The target is proteasome subunit beta from the Asgard group.

Target sequence: MQPMNNIESQLTKGTTTVAVKCKDCAILVADMRASMGTLVASDHAKKVHQLNDFSAITIAGLVSDAQYIIDIMQAQIRLFELDRKRRPKISMIANLVKNMLYGQYRAYFPYYVQLIVGGYDQNGPHIFSFDMAGSLSEDDWFATGSGSPVAFGVLEAMYEKDMSEKEGLRLALQALKAAIKRDTATGDGIRAVVIDKKGFRELTKEQIIEAGGAL

Starting binder: PTEEELFQELKRQVEAVNADPSGYTLEQRIELARKAIALLIITREPVRHRTVLRFVKRVQDAIEQKIKEEEQ

Here is the predicted structure of the unmutated complex.
Amino acid sequence: MQPMNNIESQLTKGTTTVAVKCKDCAILVADMRASMGTLVASDHAKKVHQLNDFSAITIAGLVSDAQYIIDIMQAQIRLFELDRKRRPKISMIANLVKNMLYGQYRAYFPYYVQLIVGGYDQNGPHIFSFDMAGSLSEDDWFATGSGSPVAFGVLEAMYEKDMSEKEGLRLALQALKAAIKRDTATGDGIRAVVIDKKGFRELTKEQIIEAGGAL
Amino acid sequence: PTEEELFQELKRQVEAVNADPSGYTLEQRIELARKAIALLIITREPVRHRTVLRFVKRVQDAIEQKIKEEEQ
Repeated sequence: MQPMNNIESQLTKGTTTVAVKCKDCAILVADMRASMGTLVASDHAKKVHQLNDFSAITIAGLVSDAQYIIDIMQAQIRLFELDRKRRPKISMIANLVKNMLYGQYRAYFPYYVQLIVGGYDQNGPHIFSFDMAGSLSEDDWFATGSGSPVAFGVLEAMYEKDMSEKEGLRLALQALKAAIKRDTATGDGIRAVVIDKKGFRELTKEQIIEAGGAL
Repeated sequence: PTEEELFQELKRQVEAVNADPSGYTLEQRIELARKAIALLIITREPVRHRTVLRFVKRVQDAIEQKIKEEEQ
């Protein structure tokens, strides 16, 4: 067996993801470009993944590591829901991710990922961010990937607590568009997800454009 | 026990359940599914994760079917 393909391990260099907490929803947006050095390896990369009906996760970094985490999280969450007949709090989902990351970090075999979990539970919307070592933080907003410093500038300047969905979506898209403009490894389209009391929904291209996400 | 020994024991248990699911309670199958996920997390075994996740899916489907029957 060859080690994991170097092309595949490099596909997540050049990513920007953004998460924003609003009054009544969590918003996750990301670009669609996967790069390998100067080569665009994909223009339709999926960087926001649904975990259950009320949560999602953004990925940046090594795709195979991220997919392994996503597969396990989806299975673990669904088994919990079926066995306990209720949905987990978003903090529980975040702690499960944290424990996976921390355990492998301590074993000197870290997952090479930057992740954001966003969702909605009985306590409202939540955003949780993680570093490679499994440090967990609950935030009002966050960004990951190569374009995140650019997105951070926009978010730091413009974020306000308790924004409406419309306001938060516009901000998240503005932050992502700034990163697309300035980070050569970010681009090729936008995916956007909103999670509120009615659950997870992915916005259409038309809805993204209407919200200010035209490239 | 070594990680490989743990996986071989898990494999044996999963194969036994797959061969005769009615010979095990749903609670026994759920507990094995939890152990399988926990072992996969600890060992980070990409070759075996698909087999584990397929087994977990079968247990999930069994729970879903039981819930549907109870709702009728």

All structures and binding outcomes here are model predictions, not laboratory findings.

What does Arg44Glu do to the starting binder, our first parent? Arg44, in a binder loop, forms a salt bridge with target Asp65, hydrogen-bonds to the backbone of Phe109 and Pro110, and lies against Tyr68, Gln104, Phe109 and Tyr111.

Result: Predicted affinity falls sharply, and the parent is kept. The binder can no longer be placed reliably, probably because glutamate repels Asp65 and cannot donate arginine's hydrogen bonds.

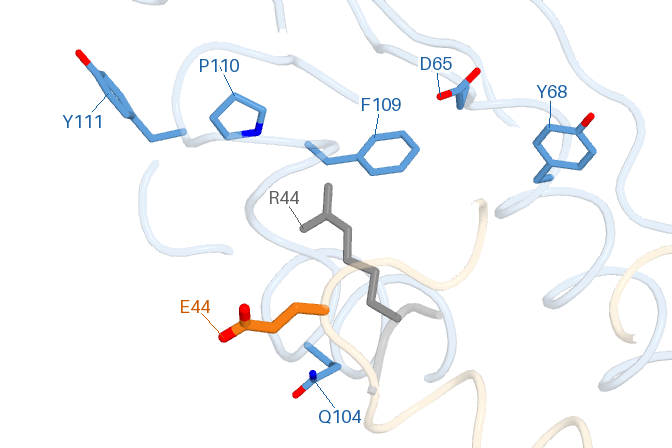
Arg44Glu near target Asp65, Tyr68 and Tyr111, with the old side chain gray, the new one orange and target residues blue. In every panel, a dashed line is a polar contact in that particular model; the text counts only contacts that most of the models share.

What happens with Ile30Ala, in the binder's second helix, where isoleucine rests against target Asp83?

Result: Predicted binding is essentially unchanged, so the parent stays. Alanine makes no lasting contact, while binder Asp61 gains a salt bridge with target Arg78. The isoleucine contact seems dispensable.

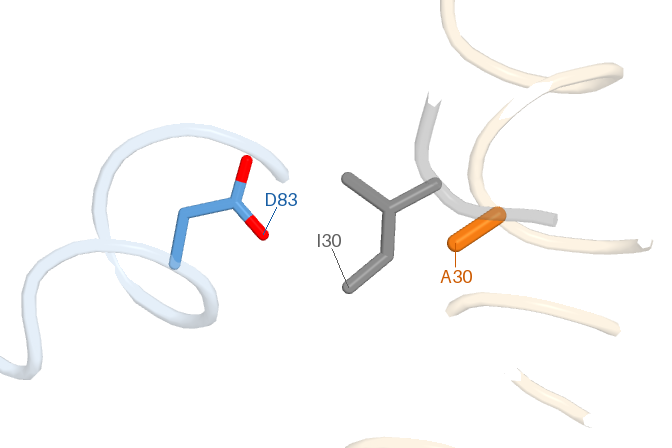
Ile30Ala with target Asp83.

How does Ile37His fare? This second-helix isoleucine sits against target Gln76.

Result: The design is predicted to bind much worse and is dropped. The binder docks differently, with histidine touching target Leu11, Ala41 and Ser42 and hydrogen-bonding to Leu11 and Ser42. A polar ring may fit the original site poorly.

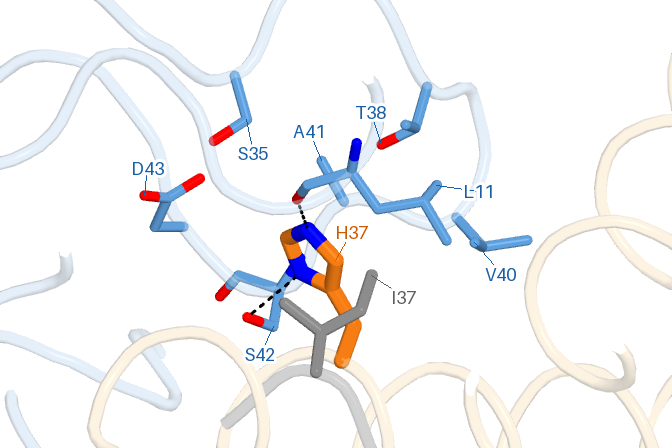
Ile37His near target Leu11, Ala41 and Ser42, with the old binder laid onto the new pose.

What follows from Arg34Val? In the second helix, Arg34 pairs with target Asp83 but also lies near the like-charged Arg84.

Result: Predicted affinity falls, and the parent remains. Valine only grazes target Leu79. Losing the salt bridge apparently outweighs any relief from repulsion.

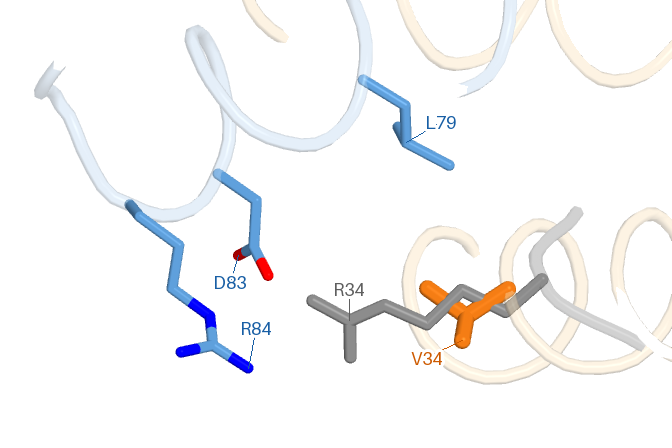
Arg34Val with target Leu79, Asp83 and Arg84.

What does His49Tyr do in the binder's third helix, where histidine leans on target Tyr68?

Result: This design is predicted to bind better and becomes the parent. Tyrosine keeps the Tyr68 contact and also touches and hydrogen-bonds to target Asp71, while binder Leu53 gains contact with target Ile72. The longer side chain may span this patch better.

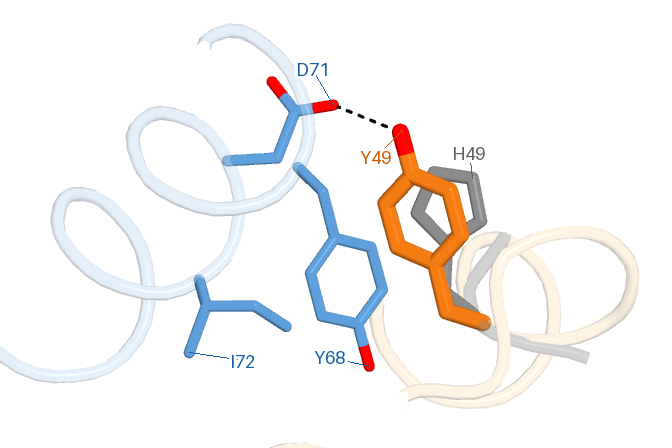
His49Tyr with target Tyr68, Asp71 and Ile72.

What happens with Gln28Glu, at a second-helix position that has no consistent contact with the target?

Result: Predicted affinity holds level, and the parent is unchanged. Glutamate also stays clear of the target, which probably explains why the added charge matters little.

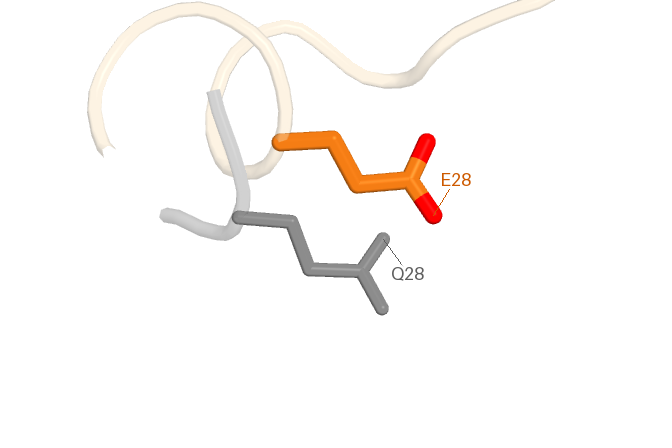
Gln28Glu, with no target residue close enough to be drawn.

How does Tyr49Met fare? The binder's tyrosine touches target Tyr68 and Asp71 and hydrogen-bonds to the latter.

Result: The design is predicted to bind about as well as the parent, which is retained. Methionine touches both residues without the hydrogen bond, suggesting that reach matters more than that bond.

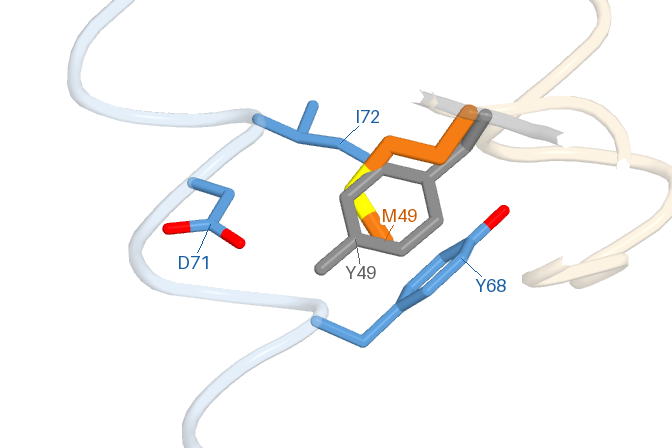
Tyr49Met with target Tyr68, Asp71 and Ile72.

What follows from Arg44Met? In this parent, the loop arginine pairs with target Asp65, hydrogen-bonds to the Phe109 backbone and contacts Gln104 and Tyr111.

Result: There is a large fall in predicted affinity, so Arg44 stays. Methionine lies against target Tyr68, Gln104 and Tyr111 but makes no polar links. As glutamate also fares badly, the position seems to need arginine's positive charge, its hydrogen-bond donors, or both.

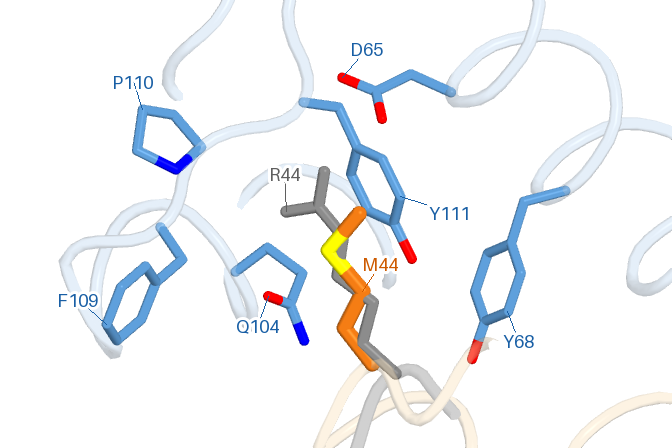
Arg44Met with target Asp65, Tyr68, Gln104 and Tyr111.

What does Ala33Ser do in the second helix, where alanine just brushes target Leu79?

Result: The design is predicted to bind worse and is set aside. Serine sits more fully against Leu79, but a hydroxyl is probably a poor partner for that nonpolar side chain. Serine also tends to favor helices less than alanine does.

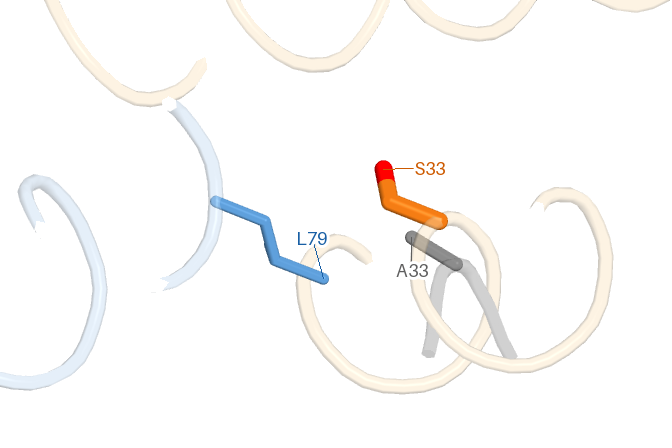
Ala33Ser with target Leu79.

What happens with Leu40Trp? This second-helix leucine touches target Ile72, and a backbone hydrogen bond links it to target Tyr68.

Result: Predicted affinity falls steeply, and leucine is kept. No reliable docking emerges, so there are no new contacts to inspect. The bulky indole ring may simply not fit.

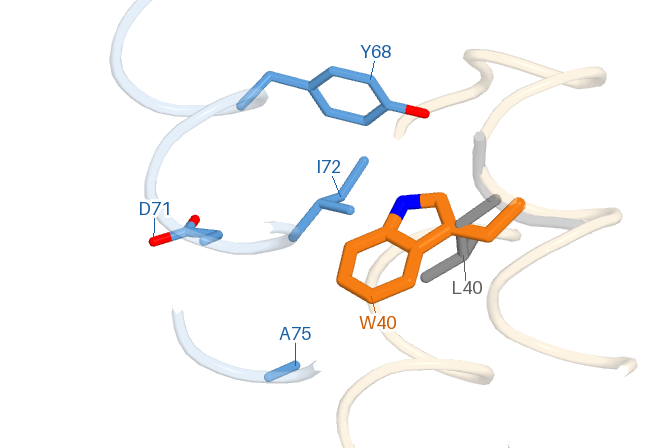
Leu40Trp with target Tyr68, Asp71, Ile72 and Ala75.

How does Glu64Tyr fare? In the third helix, Glu64 forms a salt bridge with target Arg78 and rests on Leu82.

Result: Predicted binding barely moves, and the parent stands. Tyrosine keeps the Leu82 contact but loses the bridge, while binder Ile67 reaches target Lys85. Either the bridge contributes little or the new packing offsets its loss.

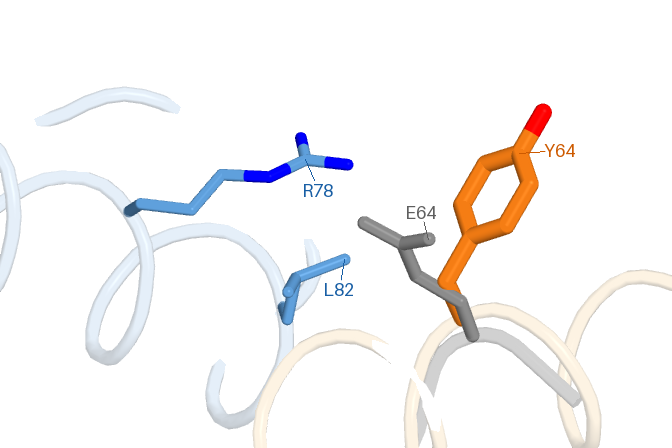
Glu64Tyr with target Arg78 and Leu82.

What follows from Gln60Leu? This third-helix glutamine hydrogen-bonds to the backbone of target Ala75 and contacts Arg78, Leu79 and Leu82.

Result: Predicted affinity rises, making this design the new parent. Leucine nestles against all of those residues, and the binder shifts, with its Ala33 and Ile37 settling onto target Leu79. This largely nonpolar patch likely suits leucine well enough to repay the lost hydrogen bond.

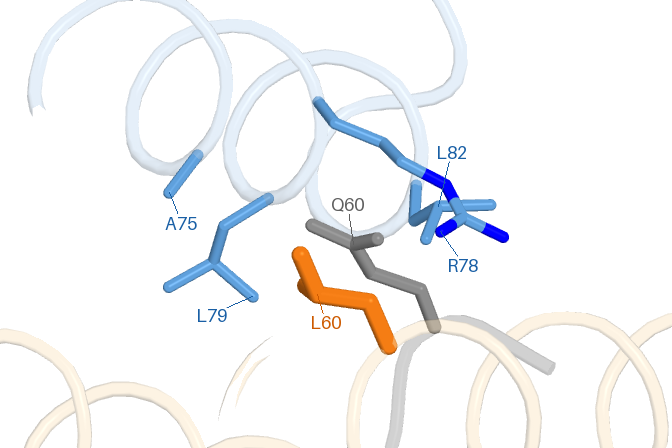
Gln60Leu with target Ala75, Arg78, Leu79 and Leu82.

What does Ile41Asp do? In the second helix, Ile41 lies against target Ile72 and has a backbone hydrogen bond to target Tyr68.

Result: The design is predicted to bind much like the parent and is not carried forward. Aspartate only skims target Ile72, Met100 and Tyr111, while binder Arg44 gains contact with Tyr68. The contacts do not clearly explain why such a drastic replacement is tolerated.

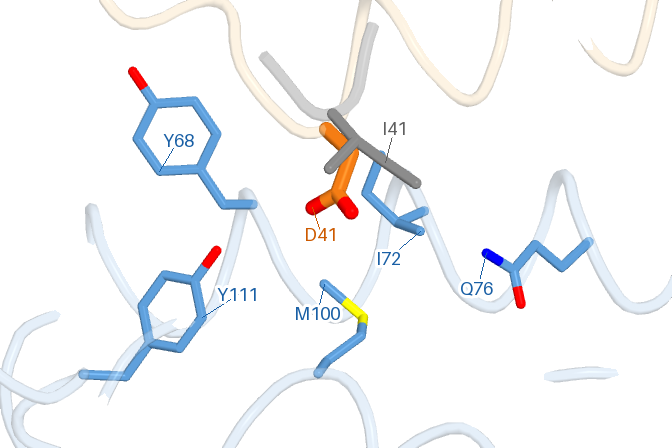
Ile41Asp with target Tyr68, Ile72, Met100 and Tyr111.

What happens with Arg34Phe, where the binder's second-helix arginine forms a salt bridge with target Asp83?

Result: The design is predicted to bind far worse, leaving the parent in place. The binder finds no dependable position. Like valine, phenylalanine cannot pair with Asp83, which suggests that the positive charge matters here.

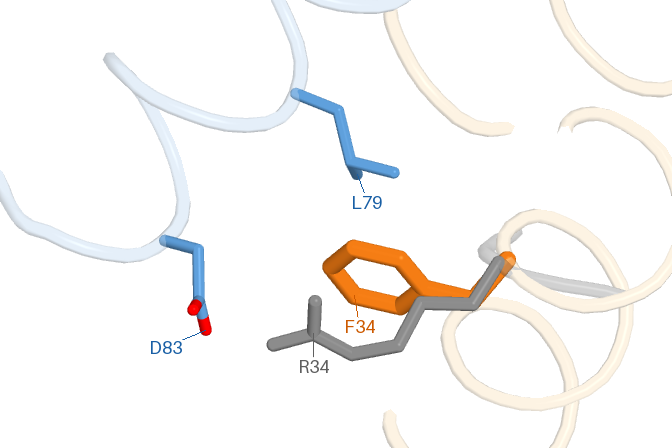
Arg34Phe with target Leu79 and Asp83.

How does Ala33Asp fare, with this second-helix alanine now resting against target Leu79?

Result: Predicted affinity falls a long way, and alanine stays. Aspartate still touches Leu79, but the binder shifts and its Ile41 loses the backbone hydrogen bond to target Tyr68. Together with serine, this suggests that polar groups are costly beside Leu79.

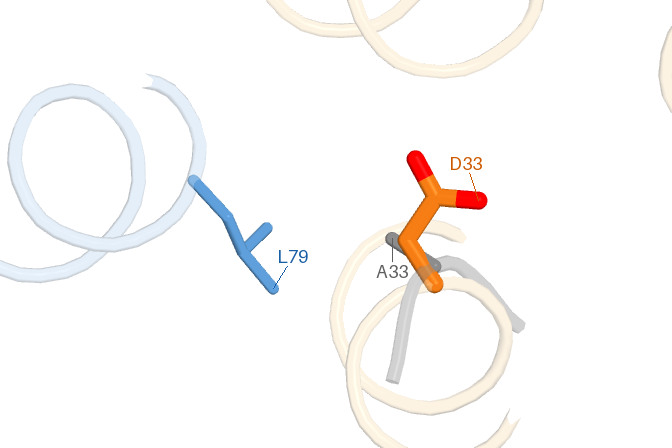
Ala33Asp with target Leu79.

What follows from Tyr49Lys, where the binder's third-helix tyrosine contacts target Tyr68 and hydrogen-bonds to Asp71?

Result: Predicted affinity stays about level, and the parent is kept. Lysine touches Tyr68 but forms no salt bridge with Asp71, and binder Arg44 gains a hydrogen bond to target Gln104. The Asp71 contact thus seems optional. Tyrosine, methionine and lysine may share a useful ability to lie along Tyr68, though the contacts do not settle why histidine does less well.

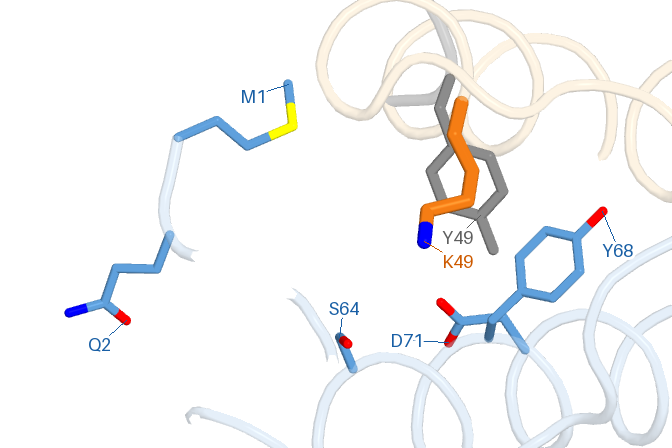
Tyr49Lys with target Ser64, Tyr68 and Asp71.

The best design overall is His49Tyr+Gln60Leu, which has a confidently modelled interface and is predicted to bind far better than the starting binder.

Final binder: PTEEELFQELKRQVEAVNADPSGYTLEQRIELARKAIALLIITREPVRYRTVLRFVKRVLDAIEQKIKEEEQ

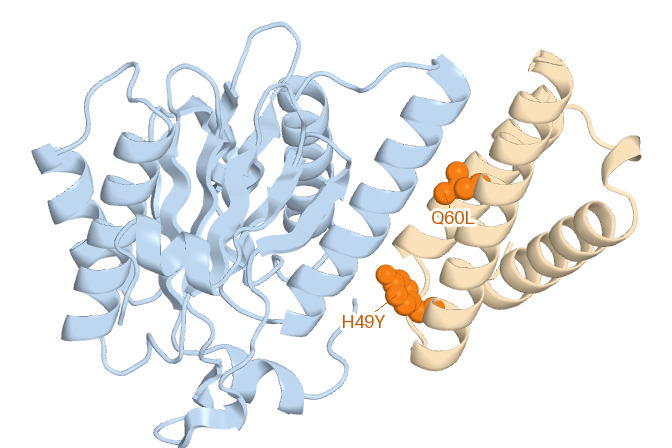
The whole final complex, with the target pale blue, the binder pale orange and the side chains that differ from the start as orange spheres.

What does this target want from a binder? The predictions favor nonpolar side chains along the target's helical surface from Tyr68 to Leu82. Binder Leu60 covers target Ala75, Arg78, Leu79 and Leu82, with Ile37 and the small Ala33 also meeting Leu79, and Leu40 meeting Ile72. Binder position 49 favors a long side chain against target Tyr68, with tyrosine, methionine and lysine serving about equally.

The predictions also favor arginine at binder positions 34 and 44. Arg34 pairs with target Asp83. Arg44's partners are less certain: it pairs with target Asp65 in earlier models but touches and hydrogen-bonds to Tyr108 in the final one. Binder positions 28, 30, 41 and 64 each tolerate the one replacement tried.

The changes to avoid, according to the predictions, are polar or charged groups at binder position 33, histidine at 37, tryptophan's bulk at 40, and the loss of either arginine to a nonpolar residue or, at 44, an acidic one.